The surface covered by the binder is a patch of helices with a greasy floor and a charged rim. Isoleucine, valine, methionine, leucine, alanine and tyrosine side chains offer hydrophobic contact, while glutamates, aspartates and a few lysines surround them. The target is 2-oxoglutarate oxidoreductase from Anaerococcus, and the sequence used may be only one domain of it. The binder is a 72-residue minibinder.

Target sequence: MERRILCAGFGGQGVLAMGQMITYAGMVENLEVSWMPSYGPEMRGGAANCSVVLSDSPVGAPNIDVATDVIVMNQPSFDKFKDIVGAGGNLFINSSLIDTKGYGNDEINIYKVPVSSKAKDLGNIKMANMVMLGSFLQVTNLLKLESIIEAFTKVFGDKKKHLIPANKEALNAGMQLILDNETGDECANEGYRKTPEEFAYDEDIRSEITFEYDDNIFDSPLKTAEYALQFEQNAVDYYTYLSKNLNDSYRGIFESVAMQEVEHVDYIKALLEKLENHGDNLNQDFEAYKNIALFEDENYENDEDEMTISALKNALYIEYNELEFYKKASEKVDDKQSKELYSELVKWENDHYNQFDEHTKLHQEQWWADQSFSKL
Starting binder sequence: SINFLYLQVIFYMGLKQILKEYKESGGEITKEEVKQQMQDFLDWFMENNDLNDDEKDQLRRRLKIFIMMHID

Co-folded model of the target and the binder:
């Protein structure tokens, strides 16, 4: 027996925690396990995902080219991963948040489960991941409920042990949705509205920390520098916020990068002064992000690791967009000092990208080590 | 590395202090003098911190950009 399970959604839906729960329960049942949270240059659609392999035999490569089971919690994840399910496999769809638009596939088993609606009815939308996990367990019979409950303390820590009864209720509710056949498209199409947290935690935060622009801005060295200033100031604000609000393990990188973005702001301001339109004549023709609503929710019950992964992925998104901006600016702007500065900024933003990419990998490796197993 | 990120920040703060003293000098410090002070600071900084050749090259390029943007 080998199961290759992909869990995907946005960072606030407890996708990584669900994968950890499956992995740990597999270990409790003496299965060979592999767990790999996704990172990388997913530049649009804030997907959080992980891959879990459970087997009776030693696990080979952790890559999932063809999954036996896919769990998708939001629309972008469904659109991206619905076709990775092999024949005879299972696709679990959060029908509260996903419009399938007549999607069908006769070669697989499709389970449309209104898990966010059910979690909301139980009084805590943040438990949608556990409702889905319950439905998964009921369909697959892969792991015992007792093993999942035992895994809870390992994944969430002793501080959250008091949440076990509520999470067990959510797991049982997910199982009961399958048993009662309370599934299908009609629930998703008629009733569920995203909570403010679900909306703000996903694509909206990314649209507020960066912005779209037309390449014609590069015809003006002054306009280019004004856009660069706004990119850098948004990065300063976001990384400063993260340095104060994430755990101590990541304060150092976000603080250091924030201070380097201040250095970049200083250079762009000096450039603007040389271009003869500094201070009083600066024009901000685009909306600047000044408020990071995602990280103001003190009642966010997804674990600290998922918040950290989401923050690191958002940082990768910022650095990628700055890198692309400065590459274009360095090539297109007709001003010698601008070209020279932007060429160096490309190198500096690439270094920031690599630093965040390495911290994402390191966080994943430490998480695996803490789970008493390692990735091959 | 995180250590080099931090060292870059410290280096930049040092350059800003030298720049501040230059601007507040009222012309007593010349452009050539402040550039030399910044080069001397870079040389000292590279000697007194554990930096590899690539890291030293990065600081040299940062000084070049700093001079271009703030002095020249």

Two binder helices make nearly all the contacts. On helix 1, Leu5 packs against target Ser256 and Gln355, Gln8 hydrogen-bonds to target Gln260, and Val9 packs on target Met259. Tyr12 packs among target Glu263, Asp266 and Tyr267 and hydrogen-bonds to Asp266, with which binder Lys16 forms a salt bridge. On helix 3, Arg61, Arg62 and Lys64 pair with target Glu344, Glu263 and Glu340. Ile65, Phe66, Met68, Met69 and His70 supply mostly nonpolar contact, much of it around target Tyr267. Every structure and every binding outcome here is computed from models, not measured, so each effect is a prediction.

The first design carries two swaps, L5M on helix 1 and M69L on helix 3. Set against the baseline, here the starting binder, its predicted binding is superior, and both swaps are carried forward. Met5 keeps the contacts with target Ser256 and Gln355 and adds Val257 and Gln260. Leu69 still packs on target Tyr267, Ala270, Leu271 and Leu341 but gives up Lys274. The wider contact of the long, flexible methionine is a plausible source of the gain, though the two swaps are not separated.

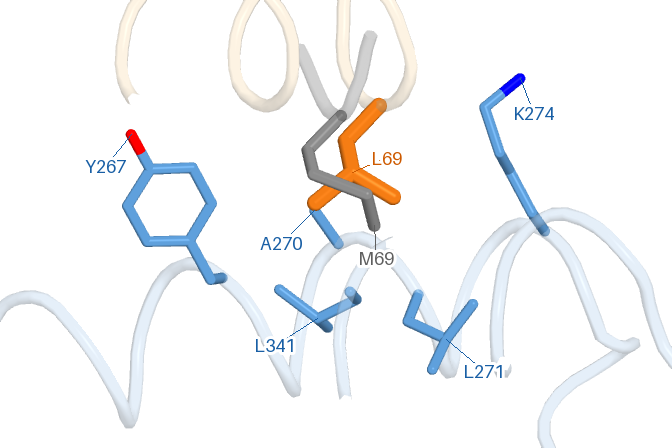
Close-up of M69L, with the old side chain in gray, the new one in orange and target residues Tyr267, Ala270, Leu271, Lys274 and Leu341 in blue. The close-ups each come from a single predicted structure, whose polar contacts are dashed; the text goes by what most predictions agree on, which may be fewer bonds.

The next design combines D53E, R61F and M68A, all on helix 3. Judged against the baseline, the trio confers greatly diminished predicted binding, and the baseline stands. Asp53 has no steady contact with the target. Arg61 packs on target Glu344 and forms a salt bridge with it, although target Lys347, of like charge, is close by. Met68 packs on target Gln337 and Glu340. The model does not place the new design reliably, so its contacts cannot be compared. Phenylalanine cannot replace the charge of Arg61, and alanine offers less surface than Met68; either loss may contribute.

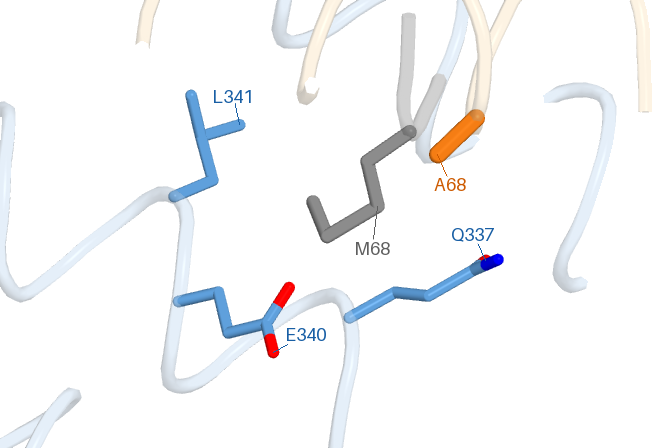
Close-up of M68A, with target residues Gln337, Glu340 and Leu341.

Three swaps follow together: I2L on helix 1, and R62A and H70F on helix 3. What they do, basically, is boost predicted binding, and all three join the baseline. Leu2 keeps its packing on target Ile253 but loses His359. Ala62 gives up a salt bridge with target Glu263, a backbone hydrogen bond to Tyr267 and packing on Trp348, leaving only slight contact. At position 70, a histidine that hardly meets target Ala270 becomes a phenylalanine packed on Asp266, Tyr267 and Ala270. That new aromatic contact probably outweighs what is lost at position 62, but the trio was modelled only as a set.

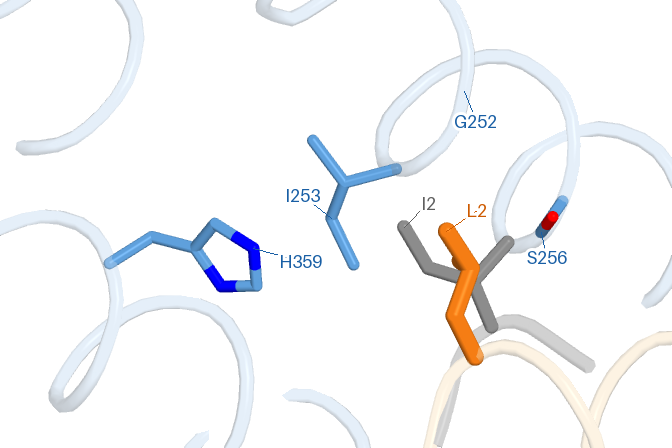
Close-up of I2L, with target residues Gly252, Ile253, Ser256 and His359.

The next design, A62V with M68E and F70A, again changes helix 3 alone. The variant is set against the baseline, and its predicted binding is found to be far inferior; none of the swaps is kept. In the baseline, Ala62 only grazes target Tyr267 and Trp348, Met68 packs on Gln337 and Glu340, and Phe70 packs on Asp266, Tyr267 and Ala270. No trustworthy placement emerges for the variant, so the new contacts are unknown. M68E does put a negative charge where the baseline methionine sits beside target Glu340, and F70A removes an aromatic ring; both are likely liabilities.

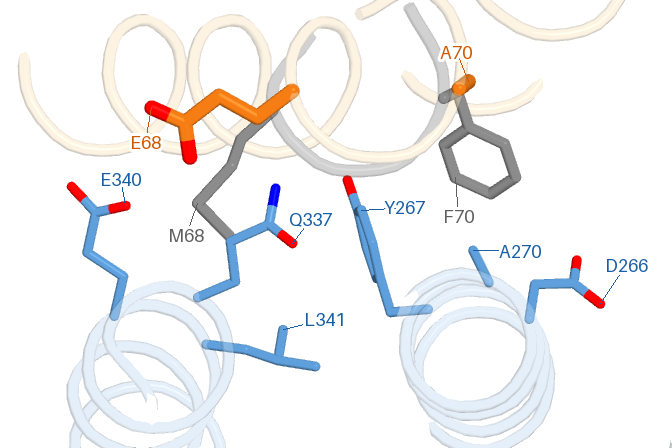
Close-up of M68E and F70A, with target residues Asp266, Tyr267, Ala270, Gln337, Glu340 and Leu341.

N3E on helix 1 is then paired with I65L on helix 3. Judged against the baseline, the pair confers no real change in predicted binding, and the baseline is left as it was. Position 3 has no steady target contact with either residue. Ile65 packs on target Tyr267, Glu340, Leu341 and Glu344; Leu65 keeps three of these and exchanges Glu340 for Trp348. The two side chains are similar in size and greasiness, which fits the even result.

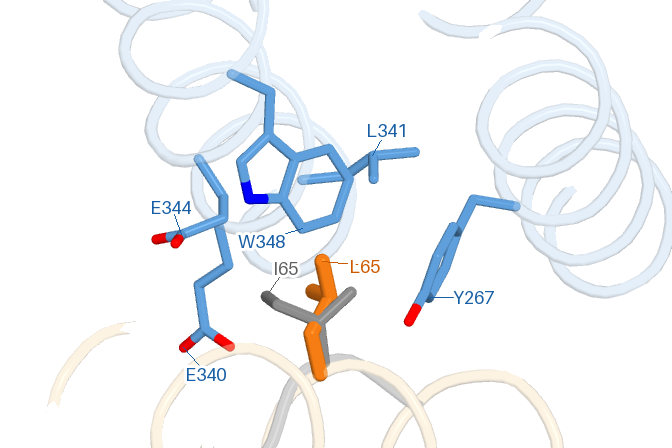
Close-up of I65L, with target residues Tyr267, Glu340, Leu341, Glu344 and Trp348.

Y6K on helix 1 and F66P on helix 3 come next. What this pair does, basically, is reduce predicted binding by a large margin, so neither swap is retained. Tyr6 makes only light contact with target Gly252, Glu255 and Ser256, and Lys6 keeps only the touch on Ser256. Pro66 still packs on target Tyr267, as Phe66 does, so the direct contact does not explain the drop. Contacts do thin out elsewhere: Met5 loses Gln260, Arg61 its packing on Glu344, and Ile65 Glu340. Proline fits poorly inside a helix, and a disturbed helix 3 is a reasonable suspect.

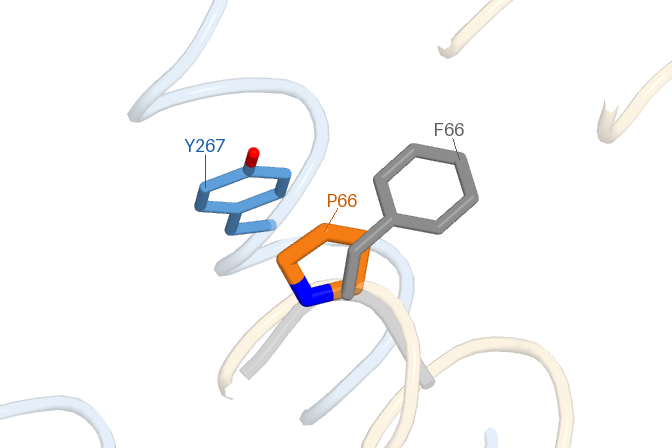
Close-up of F66P, with target residue Tyr267.

Another helix 3 pair is R61L with F70I. The variant is set against the baseline, and its predicted binding is again far inferior; the baseline does not move. Leu61 still packs on target Glu344 but has no charge with which to hold the salt bridge. Ile70 keeps Tyr267 and loses Asp266 and Ala270. The lost charge pair and the lost aromatic ring both point the same way, and the design cannot say which costs more.

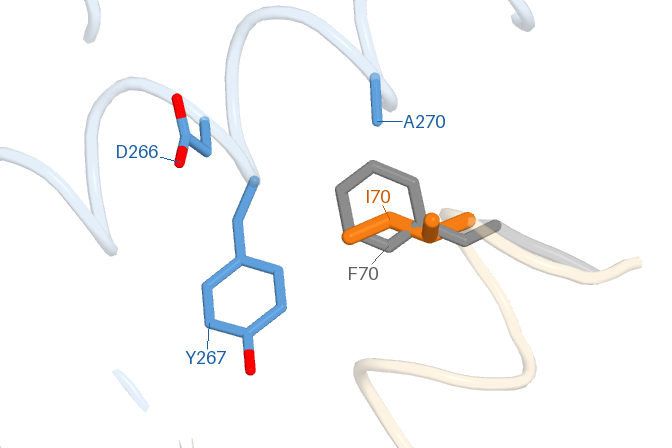
Close-up of F70I, with target residues Asp266, Tyr267 and Ala270.

The next design joins S1H in the leading loop, Y12K on helix 1 and A62I on helix 3. Judged against the baseline, it confers strongly diminished predicted binding and is set aside. Ser1 only brushes target Gln355, and His1 has no steady contact. Tyr12 packs on target Glu263 and Tyr267 and hydrogen-bonds to Asp266; Lys12 keeps only the packing on Glu263. Ile62 touches Tyr267 and Trp348 as lightly as Ala62 does. Binder Lys16 gains a salt bridge with Glu263, but Leu2 loses Ile253 and Gln8 its hydrogen bond to Gln260. Losing the aromatic ring at position 12 is the clearest local damage, though not an isolated cause.

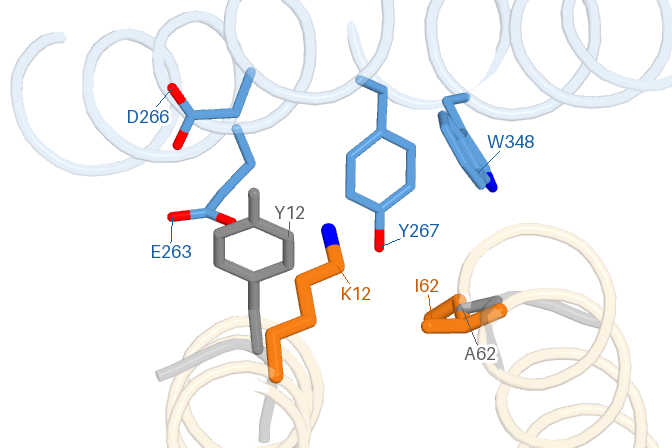
Close-up of Y12K and A62I, with target residues Glu263, Asp266, Tyr267 and Trp348.

L69M and F70P, neighbors on helix 3, are swapped together. What they do, basically, is cut predicted binding sharply, and the baseline stays. Leu69 packs on target Tyr267, Leu271 and Leu341, and Phe70 on Asp266, Tyr267 and Ala270. The variant has no dependable modelled position, so what replaces these contacts is unclear. F70P removes an aromatic side chain and brings in a residue that suits helices poorly, which makes it the likelier problem.

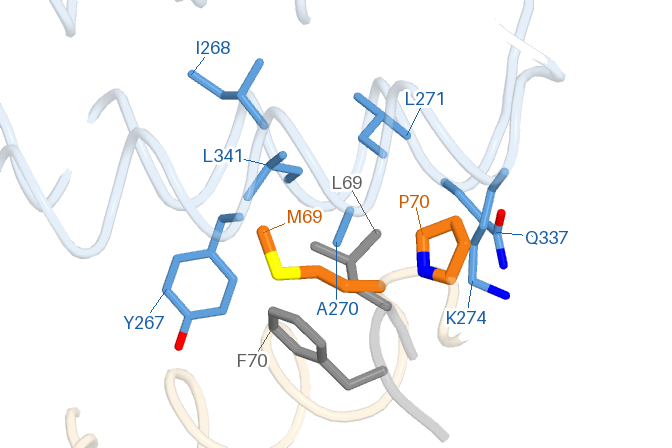
Close-up of L69M and F70P, with the variant laid onto the earlier design's pose and target residues Tyr267, Ile268, Ala270, Leu271, Lys274, Gln337 and Leu341.

M46I on helix 2 is combined with A62R on helix 3. The variant is set against the baseline, and its predicted binding is superior; both swaps are carried forward. Position 46 has no steady target contact before or after. Position 62 changes from an alanine with slight contact to an arginine that forms a salt bridge with target Glu263 and packs on Trp348. This restores the starting residue, now in a different setting. Opposite charges meeting at Glu263 offer a likely reason for the gain, although any indirect effect of M46I remains unseparated.

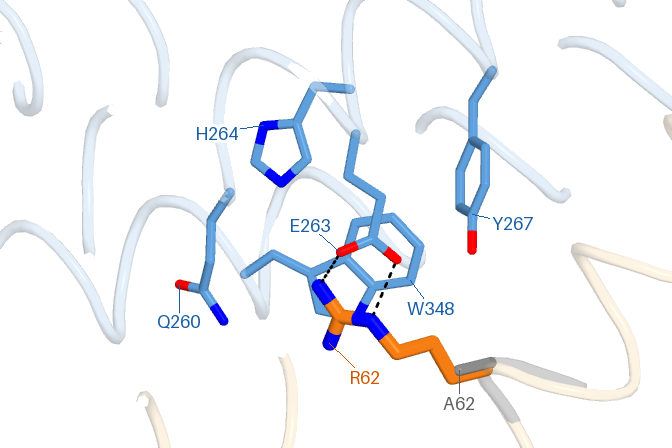
Close-up of A62R, with target residues Gln260, Glu263, His264, Tyr267 and Trp348.

Y6K returns, this time with L51F in a loop. Judged against the baseline, the pair confers essentially no change in predicted binding, and the baseline is kept. Tyr6 and Lys6 alike only graze target Ser256, and position 51 has no steady target contact with either residue. Leu2 gains packing on Gly252 without visible benefit. Because Y6K is tolerated here, F66P becomes the stronger suspect in the earlier design that paired them.

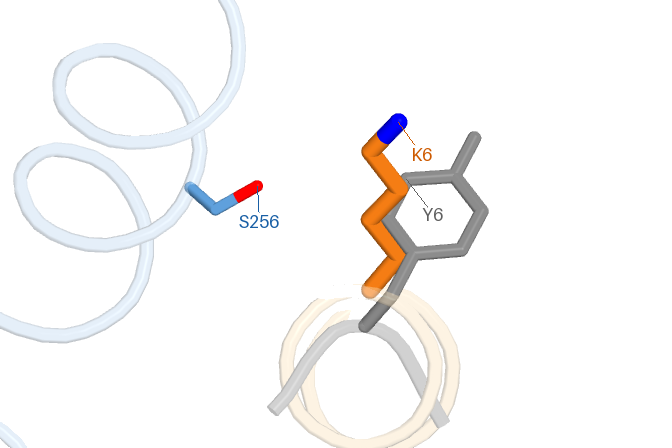
Close-up of Y6K, with target residue Ser256.

N3E also returns, alongside Q8K on helix 1 and R61M on helix 3. What the trio does, basically, is reduce predicted binding, and it is not adopted. Position 3 again makes no steady contact. Lys8 exchanges the hydrogen bond to target Gln260 for a salt bridge with Asp351. Met61 keeps the packing on Glu344 but not the salt bridge, and Leu2 loses Ile253. Loss of the charge at position 61 is a plausible cost, with the share owed to Q8K unresolved.

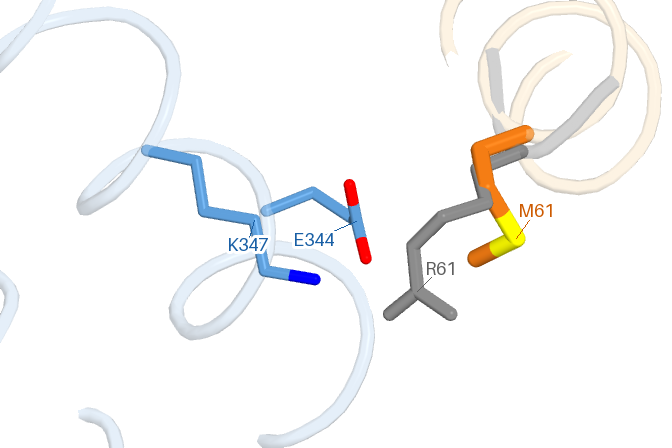
Close-up of R61M, with target residues Glu344 and Lys347.

R61K, K64R and F70K, all on helix 3, make up the next design. The variant is set against the baseline, and its predicted binding is inferior, so the baseline remains. Lys61 packs on target Glu344 and stays near Lys347, but the salt bridge is gone. Arg64 forms a salt bridge with Glu340, where Lys64 makes only slight contact. Lys70 gains a salt bridge with Asp266 while giving up the packing on Tyr267 and Ala270. The new charge pairs apparently do not repay the losses, the aromatic ring at position 70 among them.

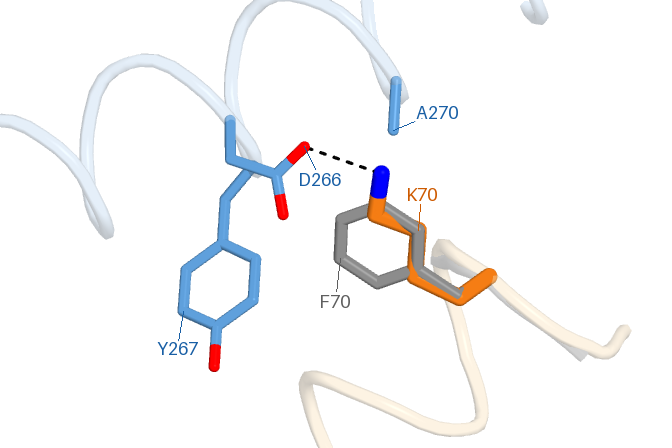
Close-up of F70K, with target residues Asp266, Tyr267 and Ala270.

The overall best is therefore the design completed by M46I and A62R. It differs from the starting binder by I2L, L5M, M46I, M69L and H70F, with Arg62 back in place. Its predicted binding is far better than the start's, and its interface is modelled with confidence.

Final binder sequence: SLNFMYLQVIFYMGLKQILKEYKESGGEITKEEVKQQMQDFLDWFIENNDLNDDEKDQLRRRLKIFIMLFID

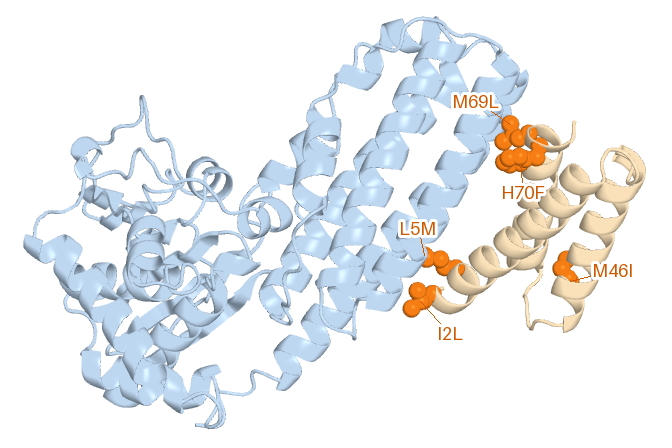
The whole final complex, with the target in pale blue, the binder in pale orange and the side chains that differ from the start as orange spheres.

What this target wants, as far as the predictions go, is a greasy, partly aromatic face on helix 3 flanked by positive charge, with helix 1 alongside. Position 70 favors phenylalanine, which packs on target Asp266, Tyr267 and Ala270; alanine, isoleucine, proline and lysine all appear in weaker designs, though always with other swaps. Position 61 favors arginine, paired with Glu344: phenylalanine, leucine, methionine and even lysine all accompany losses, again never alone. Position 62 favors arginine facing Glu263 and Trp348, although alanine was acceptable when H70F and I2L came with it.

Nonpolar side chains suit positions 65, 68 and 69. Isoleucine and leucine look interchangeable at 65, methionine is the safer choice at 68, and leucine is favored at 69 with less certainty. Phe66 is best left alone, since proline there is probably harmful. On helix 1, Met5 and Tyr12 are the favored residues, and Gln8 is worth keeping, but the evidence for each comes from combined swaps. Positions 3 and 6 tolerate change and offer little to gain. The main things to avoid are proline within helix 3, a negative charge near Glu340, and trading the aromatic ring at position 70 for a new salt bridge.